# Designing an antibody Fv against the phosphocarrier protein HPr

Target, HPr from Fusibacter: MEKNLILTAEAGFHARPASIFAKKAMEYSGDVTITFEGKEINGKSVMSILTLGAVCDSAITIKVVGEEEALMMDQLVEIVETMK

Starting Fv, with the heavy chain (HC) and light chain (LC) each numbered sequentially: VH: DVQLQESGPSLVKPSQTLSLTCSVTGDSIGNKPWSWIRKFPGNRLEYMGFVLGEELEFYNPSLKSRISITRDTSKNQYYLDLNSVTTEDTATYYCANLLPSYWGQGTLVTVSA VL: DIVLTQSPATLSVTPGNSVSLSCRASQSVISDLHWYQQKSHESPRLLIKYADELVSGIPSRFSGSGSGTDFTLSINSVETEDFGMYFCQQSFQDLLTFGGGTKLEIK

The two are predicted to dock like this:
């Protein structure tokens, strides 16, 4: 399943939220990917998230594929929507 | 322009700690991933790890018990400590900010009795 | 670990001819595969990011293609300044890995 989000954090997808996101995604046995400006990266990698270059007001797409993907998506979306 | 420069000893004895400094100019080291990479004789590159912020680091599992990467934001520097070195740790060590690609010039460290 | 296998190990070419360098990943890296050039006594230089994005300032004779596990760096009309080592590197996982390199040398 896929979900489109807008980053509202002033610093974009920066160090702390990237680490929280990746750590949560690492608990999932399926695939987690993020797309920004046509670049698709591994959502379980802190380095990949940070090098994506998504800043405040960036549009990103989260893709989750696997068992109970809706539950994982809800958790990841909450991280993105509550990051500061 | 961002510039990185490695500094530290060029010769270290076995069983000692290899300690290197990367000085960064042209950007704040803030909450960005700053890496150490080494190139062995024979052109093999090995990623050692990164530091991102306080308590936010990643280390290559093959080095996990021996490696520490730390930073000092007031000096705009980050550091490599590699404990209990052997001759197999002889390499050229690079500090780098991966993607965008900024690399230091590299420093050769020889581990020899 | 994601293993990147580069082939050939050495590629001899006459300037003006075109070449392709191969990088194969042991598992899918999607498009998180980057290409570097390293000349003697220099640090690595990023040429291509995310499989096919030419880095600003790199000559347009360089191009990249591929996704998943099979990737290619192409050099159209090789120039004498292009000789050196070429490495692929994946950033799909936090444990970044590099290929063993391809040496591009004058024939």
């Amino acid at each position: 399943m896929e979900k489109n989000l807008i980053l509202t954090a002033e610093a974009g997808f920066h160090a702390r939220p990237a680490s929280i996101f990746a750590k949560k995604a690492m608990e999932y046995s399926g695939d987690v990917t993020i797309t920004f400006e046509g670049k698709e990266i591994n959502g379980k990698s802190v380095m990949s998230i940070l090098t994506l270059g998504a800043v405040c007001d960036s549009a990103i797409t989260i893709k989750v594929v696997g068992e109970e993907e809706a539950l994982m998506m809800d958790q990841l979306v909450e991280i993105v929507e509550t990051m500061k | 322009d961002v510039q990185l420069q490695e500094s530290g000893p060029s010769l270290v004895k076995p069983s000692q700690t290899l300690s290197l400094t990367c000085s960064v100019t042209g950007d704040s080291i803030g909450n960005k991933p700053w890496s150490w990479i080494r190139k062995f004789p024979g052109n093999r590159l090995e990623y050692m790890g990164f530091v991102l912020g306080e308590e936010l680091e990643f280390y290559n599992p093959s080095l996990k018990s021996r490696i520490s990467i730390t930073r000092d934001t007031s000096k705009n520097q980050y550091y490599l400590d590699l404990n209990s070195v052997t001759t197999e740790d002889t390499a050229t060590y690079y500090c780098a900010n991966l993607l965008p690609s900024y690399w230091g010039q590299g420093t050769l460290v020889t581990v020899s009795a | 670990d994601i293993v990147l296998t580069q082939s050939p190990a050495t590629l001899s070419v006459t300037p003006g001819n075109s070449v392709s360098l191969s990088c194969r990943a042991s598992q899918s890296v999607i498009s998180d595969l980057h290409w570097y050039q390293q000349k003697s006594h220099e640090s690595p230089r990023l040429l291509i990011k995310y499989a096919d994005e030419l880095v600003s300032g790199i000559p347009s004779r360089f191009s990249g293609s591929g996704s998943g596990t099979d990737f290619t760096l192409s050099i159209n009309s090789v120039e004498t300044e292009d000789f050196g080592m070429y490495f692929c590197q994946q950033s799909f996982q936090d444990l970044l890995t590099f290929g063993g390199g391809t040496k591009l040398e004058i024939k």

None of these binders was made or assayed, so every structure and outcome is computed rather than measured.

## The contacts around HPr Met47 and Lys39

The first trial changed HC proline 33 to tyrosine, HC leucine 98 to valine and LC aspartate 94 to isoleucine. Both HC residues had rested on target Met47, the proline also on Leu50, while the aspartate hydrogen-bonded to target Ser45 and the Val46 and Met47 backbone. In silico, affinity declined steeply relative to the parent sequence. No reliable pose emerged, but isoleucine cannot accept those hydrogen bonds, which may have contributed.

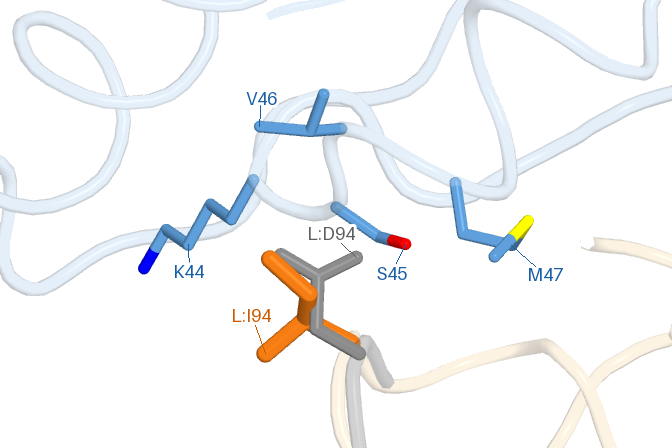
LC aspartate 94 (gray) to isoleucine (orange), overlaid on the earlier pose, with target Ser45, Val46 and Met47 (blue). Dashes in these pictures mark polar contacts in a single prediction; only those that persist from model to model count as bonds in the text.

Trial 2 changed LC aspartate 32 to glycine, tyrosine 50 to arginine, glutamate 53 to leucine and aspartate 94 to leucine. LC Asp32 had touched target Ile41, while LC Tyr50 and Glu53 lay against target Lys39, the glutamate forming a salt bridge. Predicted affinity was greatly reduced. The pose was uncertain, though extra positive charge near a lysine would plausibly be unfavorable.

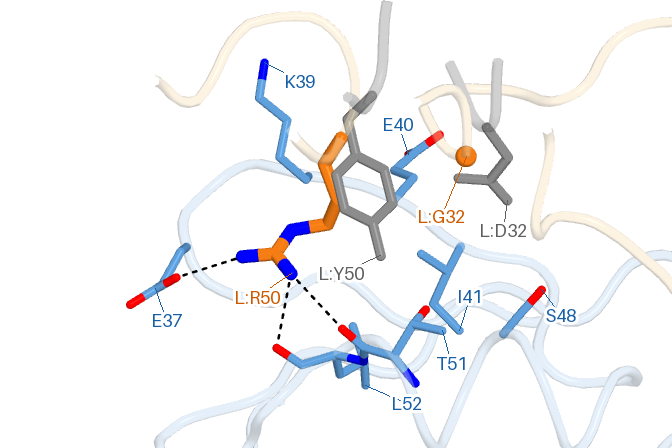
LC tyrosine 50 to arginine and aspartate 32 to glycine, with target Lys39, Ile41 and Thr51.

Trial 3 combined HC leucine 56 to lysine and leucine 99 to isoleucine with LC isoleucine 30 to phenylalanine and tyrosine 50 to leucine. In that order, the old residues had grazed target Arg16, met Thr51, met Glu40 and bonded to the Thr51 backbone. With these in place, modelled binding fell sharply. There was no dependable structure to explain why.

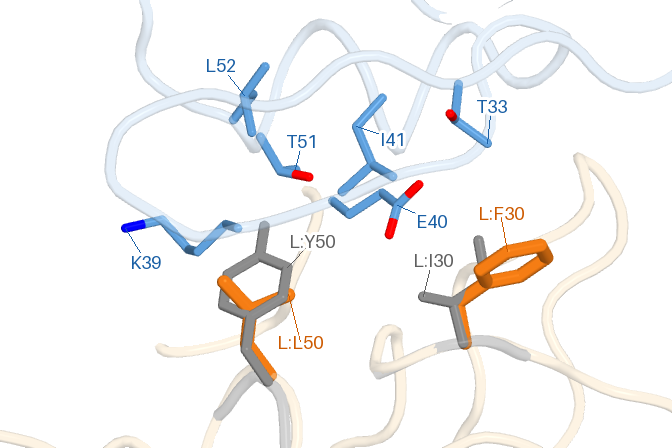
LC tyrosine 50 to leucine and isoleucine 30 to phenylalanine, overlaid on the earlier pose, with target Lys39, Glu40 and Thr51.

## HPr Asn42 and the nonpolar patch at Leu50

Trial 4 changed only LC phenylalanine 92 to lysine. The phenylalanine had leaned on target Asn42 and hydrogen-bonded to it through its own backbone. The variant's predicted affinity sank far below the parent's. It could not be placed confidently, but a broad ring probably supports this contact better than a flexible, charged chain.

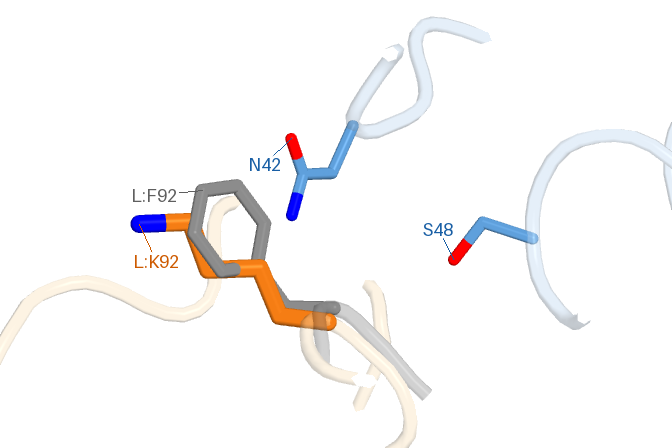
LC phenylalanine 92 to lysine, with target Asn42 and Ser48.

Trial 5 changed LC phenylalanine 92 to leucine, LC leucine 96 to tryptophan and HC asparagine 31 to tyrosine. LC Leu96 had only brushed target Met47, and HC Asn31 had no lasting contact. Carrying these, the Fv was predicted to be a much weaker binder. Its pose was unresolved, leaving both the lost ring and the added bulk under suspicion.

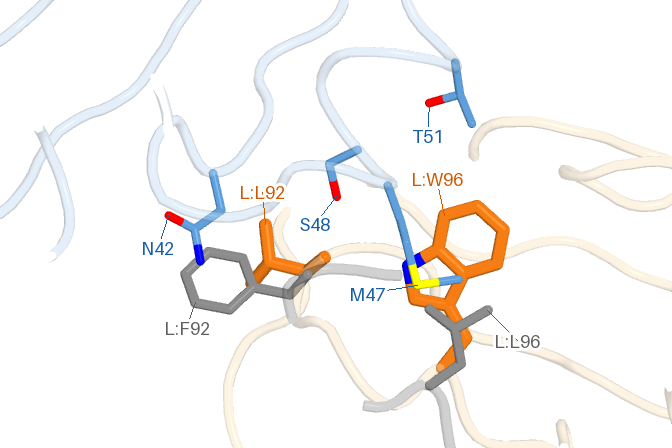
LC phenylalanine 92 to leucine and leucine 96 to tryptophan, with target Asn42 and Met47.

Trial 6 joined LC phenylalanine 92 to leucine with HC asparagine 31 to methionine and HC leucine 52 to tyrosine. HC Leu52 had sat against target Ala15 and Leu50. Computed binding trailed the parent's by a wide margin. Again no pose was trustworthy, and the shared LC Leu92 was a possible but unproven cause.

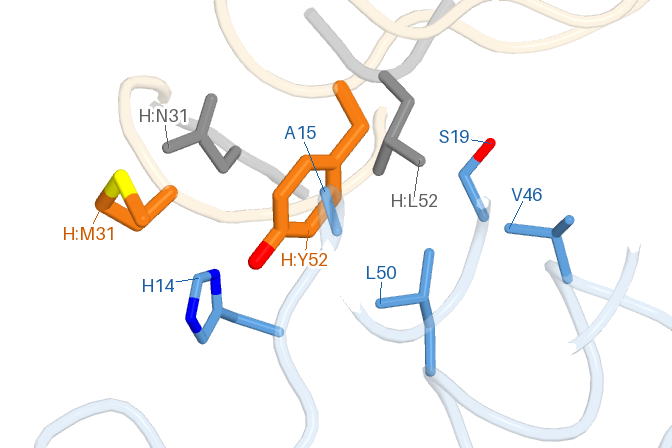
HC leucine 52 to tyrosine and asparagine 31 to methionine, with target Ala15 and Leu50.

Trial 7 isolated HC proline 33 to threonine, in CDR-H1 against target Met47 and Leu50. In silico, affinity dropped far below that of the parent sequence. No firm pose was available, but a hydroxyl likely sits poorly between these nonpolar side chains.

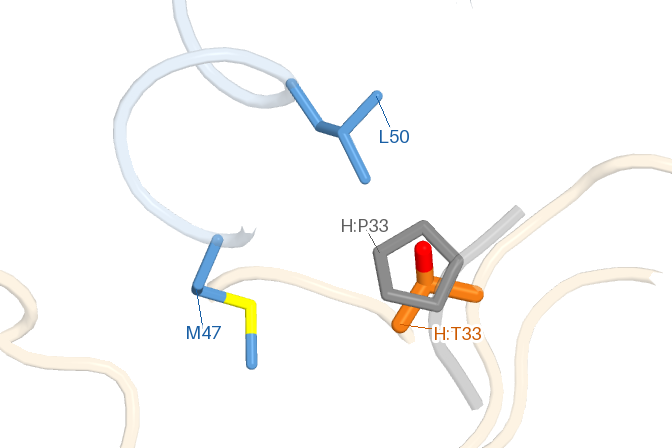
HC proline 33 to threonine, with target Met47 and Leu50.

## The LC loops along HPr Glu40 to Ser48

Trial 8 changed HC phenylalanine 50 to methionine, along with LC tyrosine 50 to lysine, aspartate 94 to leucine and leucine 96 to isoleucine. The phenylalanine had contacted target Met47, the tyrosine Lys39 and Thr51, and the aspartate Ser45 through Met47. Predicted affinity was much reduced. LC Lys50 still reached target Lys39 and Thr51, but HC Met50 held no stable contact, and LC Leu94 met target Met26 without the aspartate's hydrogen bonds. Those losses probably outweighed new bonds elsewhere.

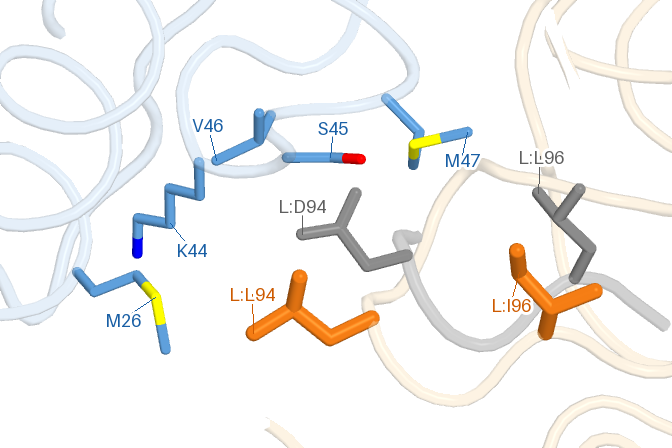
LC aspartate 94 to leucine and leucine 96 to isoleucine, with target Met26, Ser45 and Met47.

Trial 9 changed HC proline 33 to phenylalanine, plus LC aspartate 32 to tryptophan, phenylalanine 92 to valine and aspartate 94 to alanine. Their target partners had included Met47, Ile41, Asn42 and Ser45, respectively. Modelled binding fell steeply. No convincing pose remained, perhaps because so much of the interface was disturbed at once.

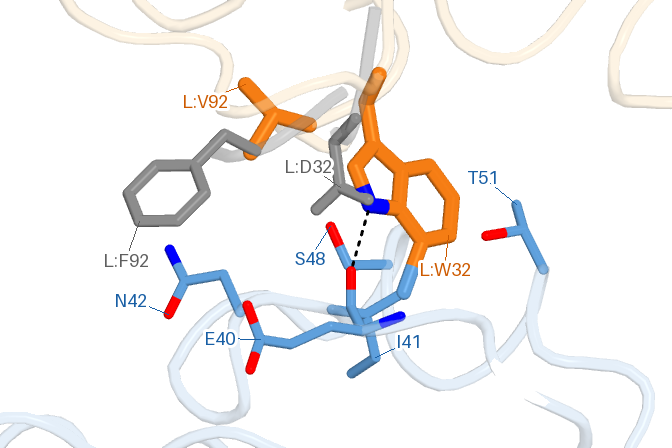
LC aspartate 32 to tryptophan and phenylalanine 92 to valine, with target Ile41 and Asn42.

Trial 10 changed HC leucine 56 to threonine, LC isoleucine 30 to valine and LC phenylalanine 92 to histidine, near target Ser19, Glu40 and Asn42, respectively. Expected affinity sank below the parent's. HC Thr56 bonded to target Ser19 and LC His92 kept the Asn42 contacts, but LC Val30 scarcely reached Glu40 and LC Glu53 no longer pressed against Lys39. Thinner packing may explain the decline.

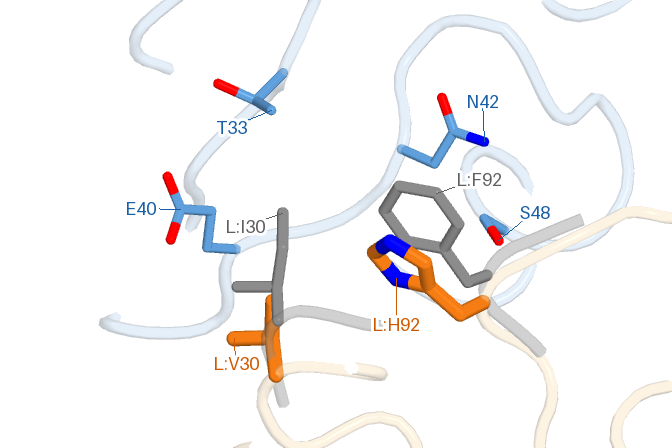
LC phenylalanine 92 to histidine and isoleucine 30 to valine, with target Glu40 and Asn42.

Trial 11, still on the starting sequence, changed LC isoleucine 30 to leucine, serine 91 to asparagine and phenylalanine 92 to tyrosine. The isoleucine had touched target Glu40, and the other two had bonded through their backbones to Ser48 and Asn42, respectively. This Fv was predicted to be a stronger binder and became the parent sequence.

LC Leu30 now also reached target Ile41, LC Asn91 bonded to Thr51, and both LC Asp32 and the LC Tyr92 backbone bonded to Ser48. Together these gains apparently outweighed losing the salt bridge to target Lys39.

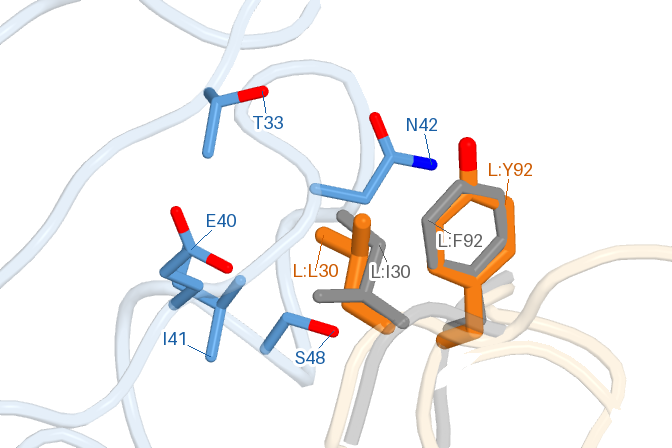
LC phenylalanine 92 to tyrosine and isoleucine 30 to leucine, with target Ile41, Asn42 and Ser48.

Trial 12 changed HC serine 35 to isoleucine, with LC leucine 30 to isoleucine, tyrosine 50 to serine and tyrosine 92 to histidine. HC Ser35 had grazed target Met47, and the LC residues had engaged Ile41, Thr51 and Asn42, respectively. Computed binding lagged far behind the parent's. LC Ile30 and His92 preserved their packing, but LC Ser50 retained only a backbone bond to target Lys39. Losing that tyrosine's ring and its bonds to Thr51 seemed the likeliest cost.

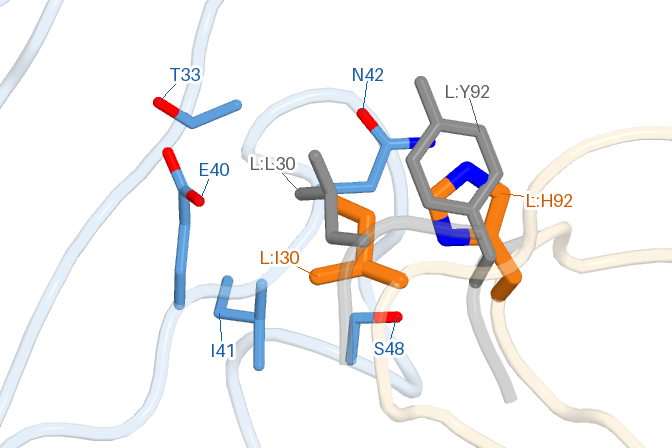
LC tyrosine 92 to histidine and leucine 30 to isoleucine, with target Glu40, Ile41 and Asn42.

Trial 13 changed HC serine 35 to arginine, with LC leucine 30 to proline, aspartate 32 to glycine and glutamate 53 to aspartate. The old LC residues had, in order, covered target Glu40 and Ile41, bonded to Ser48 and skimmed Lys39. In silico, affinity declined greatly. Those contacts largely vanished, and HC Leu52 came away from target Leu50. Proline and glycine may also have reshaped CDR-L1.

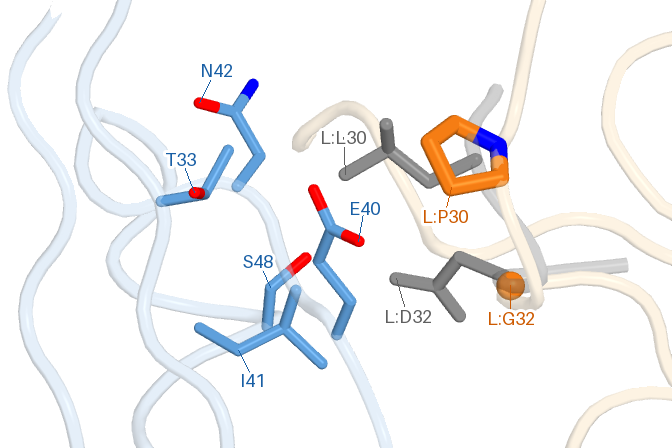
LC leucine 30 to proline and aspartate 32 to glycine, with target Glu40, Ile41 and Ser48.

## The HPr helix at Met47 to Thr51 and the neighboring strand

Trial 14 changed HC leucine 98 to lysine, with LC serine 31 to threonine, aspartate 32 to serine and glutamine 93 to asparagine. The aspartate had bonded to target Ser48, while the others made only glancing contacts. Predicted affinity improved, and all four substitutions were carried forward. LC Thr31 gained a hydrogen bond to the target Glu40 backbone, HC Lys98 lightly touched the helix, and LC Asn91 lost its bond to Thr51. The new bond to the strand may have helped, though no substitution was isolated.

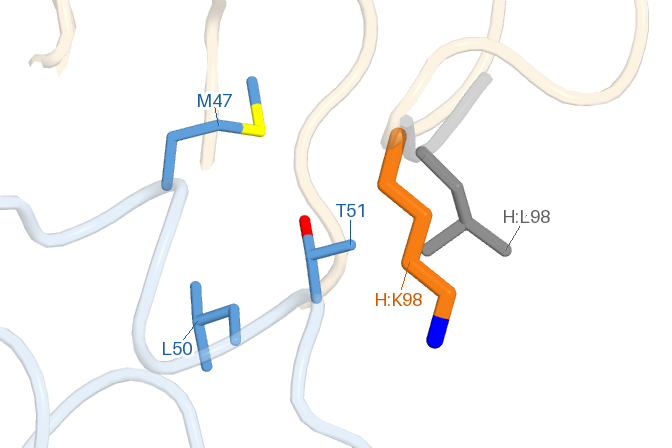
HC leucine 98 to lysine, with target Met47, Leu50 and Thr51.

Trial 15 changed only HC proline 33 to leucine, against target Met47 and Leu50. With leucine in place, modelled binding rose, and this became the parent sequence. HC Leu33 kept the same partners, while HC Lys98 settled onto target Leu50 and Thr51 and HC Leu56 onto Val46, although HC Phe50 left Met47. The longer aliphatic side chain probably seated the HC loops better on the helix.

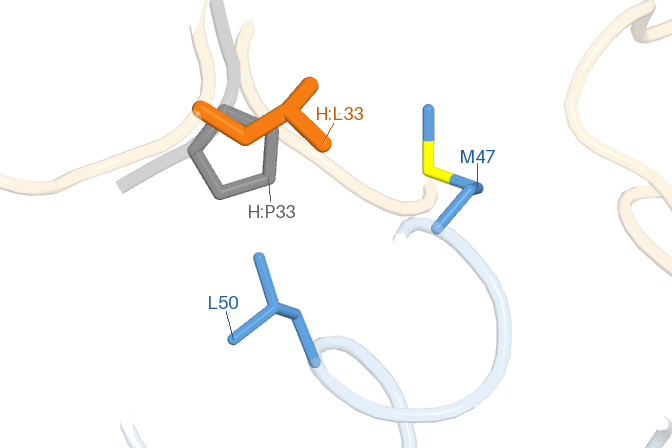
HC proline 33 to leucine, with target Met47 and Leu50.

Trial 16 changed HC glutamate 57 to threonine, lysine 98 to glycine and leucine 99 to asparagine, plus LC tyrosine 92 to lysine. HC Lys98 had bonded to the target Leu50 backbone and LC Tyr92 had engaged Asn42 and Ser48, while the others touched little or nothing. Expected affinity sank below the parent's. LC Lys92 kept the tyrosine's contacts, but HC Gly98 hardly reached the helix, which may have cost more than nearby LC gains repaid.

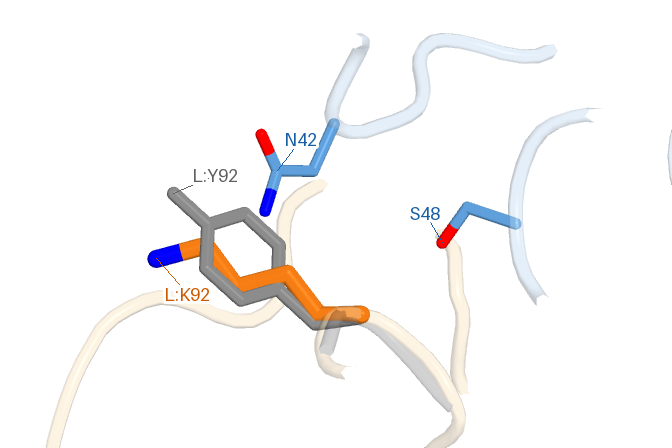
LC tyrosine 92 to lysine, with target Asn42 and Ser48.

Trial 17 changed HC leucine 33 to aspartate, LC threonine 31 to isoleucine and LC leucine 96 to arginine. Both leucines had lain against target Met47, and the threonine had bonded to the Glu40 backbone. The Fv was predicted to be a far weaker binder. LC Ile31 traded that bond for contact with target Lys39, and HC Lys98 lost its hold on the helix. Both new charges lay against target Met47, where shedding water was probably costly.

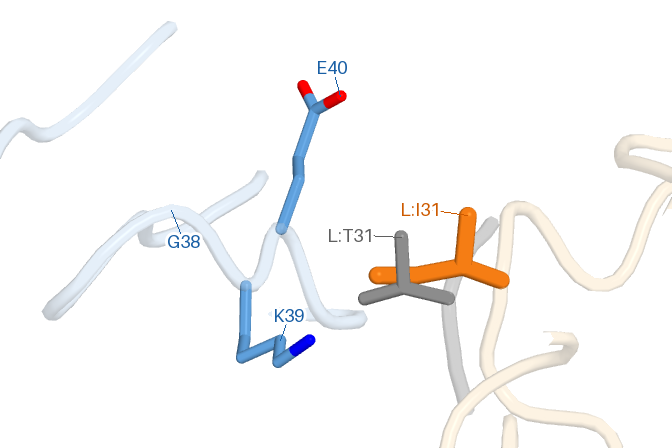
LC threonine 31 to isoleucine, with target Lys39 and Glu40.

Trial 18 changed HC leucine 56 to glutamine, LC serine 32 to phenylalanine and LC asparagine 91 to leucine. The leucine had met target Val46, the serine had brushed Ile41, and the asparagine's backbone had bonded to Ser48. Computed binding trailed the parent's by a long way. HC Gln56 bonded to target Ser19 and LC Phe32 lay on Ile41, but LC Leu91 lacked the Ser48 bond, and LC Thr31 and Tyr50 lost bonds to the target backbone. The bulky ring may have displaced its neighbors.

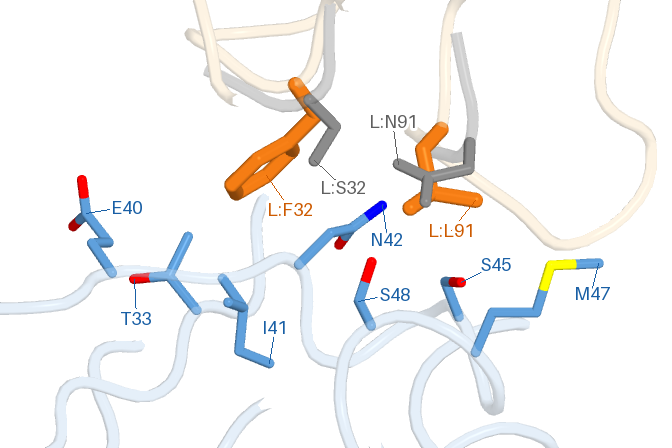
LC asparagine 91 to leucine and serine 32 to phenylalanine, with the old binder overlaid on the new pose beside target Ile41, Met47 and Ser48.

## The whole interface

The best design came from trial 15, with a confidently modelled interface and predicted binding far better than at the start. It carried HC Leu33 and Lys98, and LC Leu30, Thr31, Ser32, Asn91, Tyr92 and Asn93.

Final Fv: VH: DVQLQESGPSLVKPSQTLSLTCSVTGDSIGNKLWSWIRKFPGNRLEYMGFVLGEELEFYNPSLKSRISITRDTSKNQYYLDLNSVTTEDTATYYCANKLPSYWGQGTLVTVSA VL: DIVLTQSPATLSVTPGNSVSLSCRASQSVLTSLHWYQQKSHESPRLLIKYADELVSGIPSRFSGSGSGTDFTLSINSVETEDFGMYFCQQNYNDLLTFGGGTKLEIK

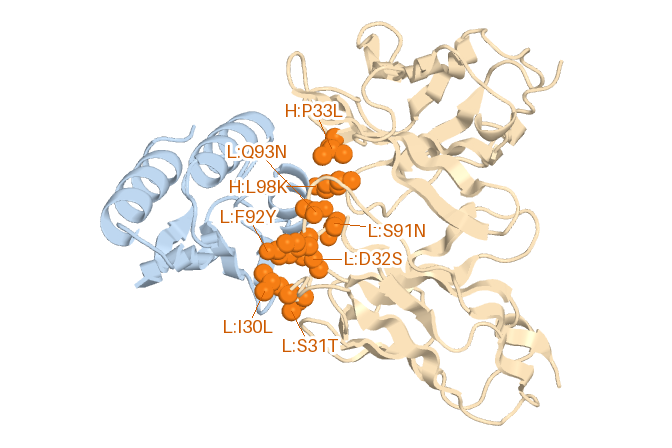
The final complex, with HPr pale blue, the binder pale orange and side chains that differ from the start as orange spheres.

The predictions favored aliphatic cover for target Val46, Met47 and Leu50, supplied by leucines at HC 33, 52 and 56 and LC 96. HC Leu33 was the only gain shown in isolation. Beside it, HC Lys98 offered a long chain to lie along the helix and a hydrogen bond to its backbone.

Along the target's strand and the start of the helix, they favored a more polar fit. LC Tyr50 spanned target Lys39 and Thr51, LC Glu53 again paired with Lys39, and LC Leu30 and Thr31 held Glu40. LC Asn91 and the aromatic Tyr92 engaged target Ser48 and Asn42, while LC Asp94 bonded to Ser45 and the adjoining backbone.

The predictions disfavored threonine at HC 33 and lysine in place of the ring at LC 92. With less certainty, because those substitutions came in groups, they also argued against aromatic or charged residues at HC 33, bulky rings at LC 32, and any of the tested replacements for LC Tyr50 or Asp94.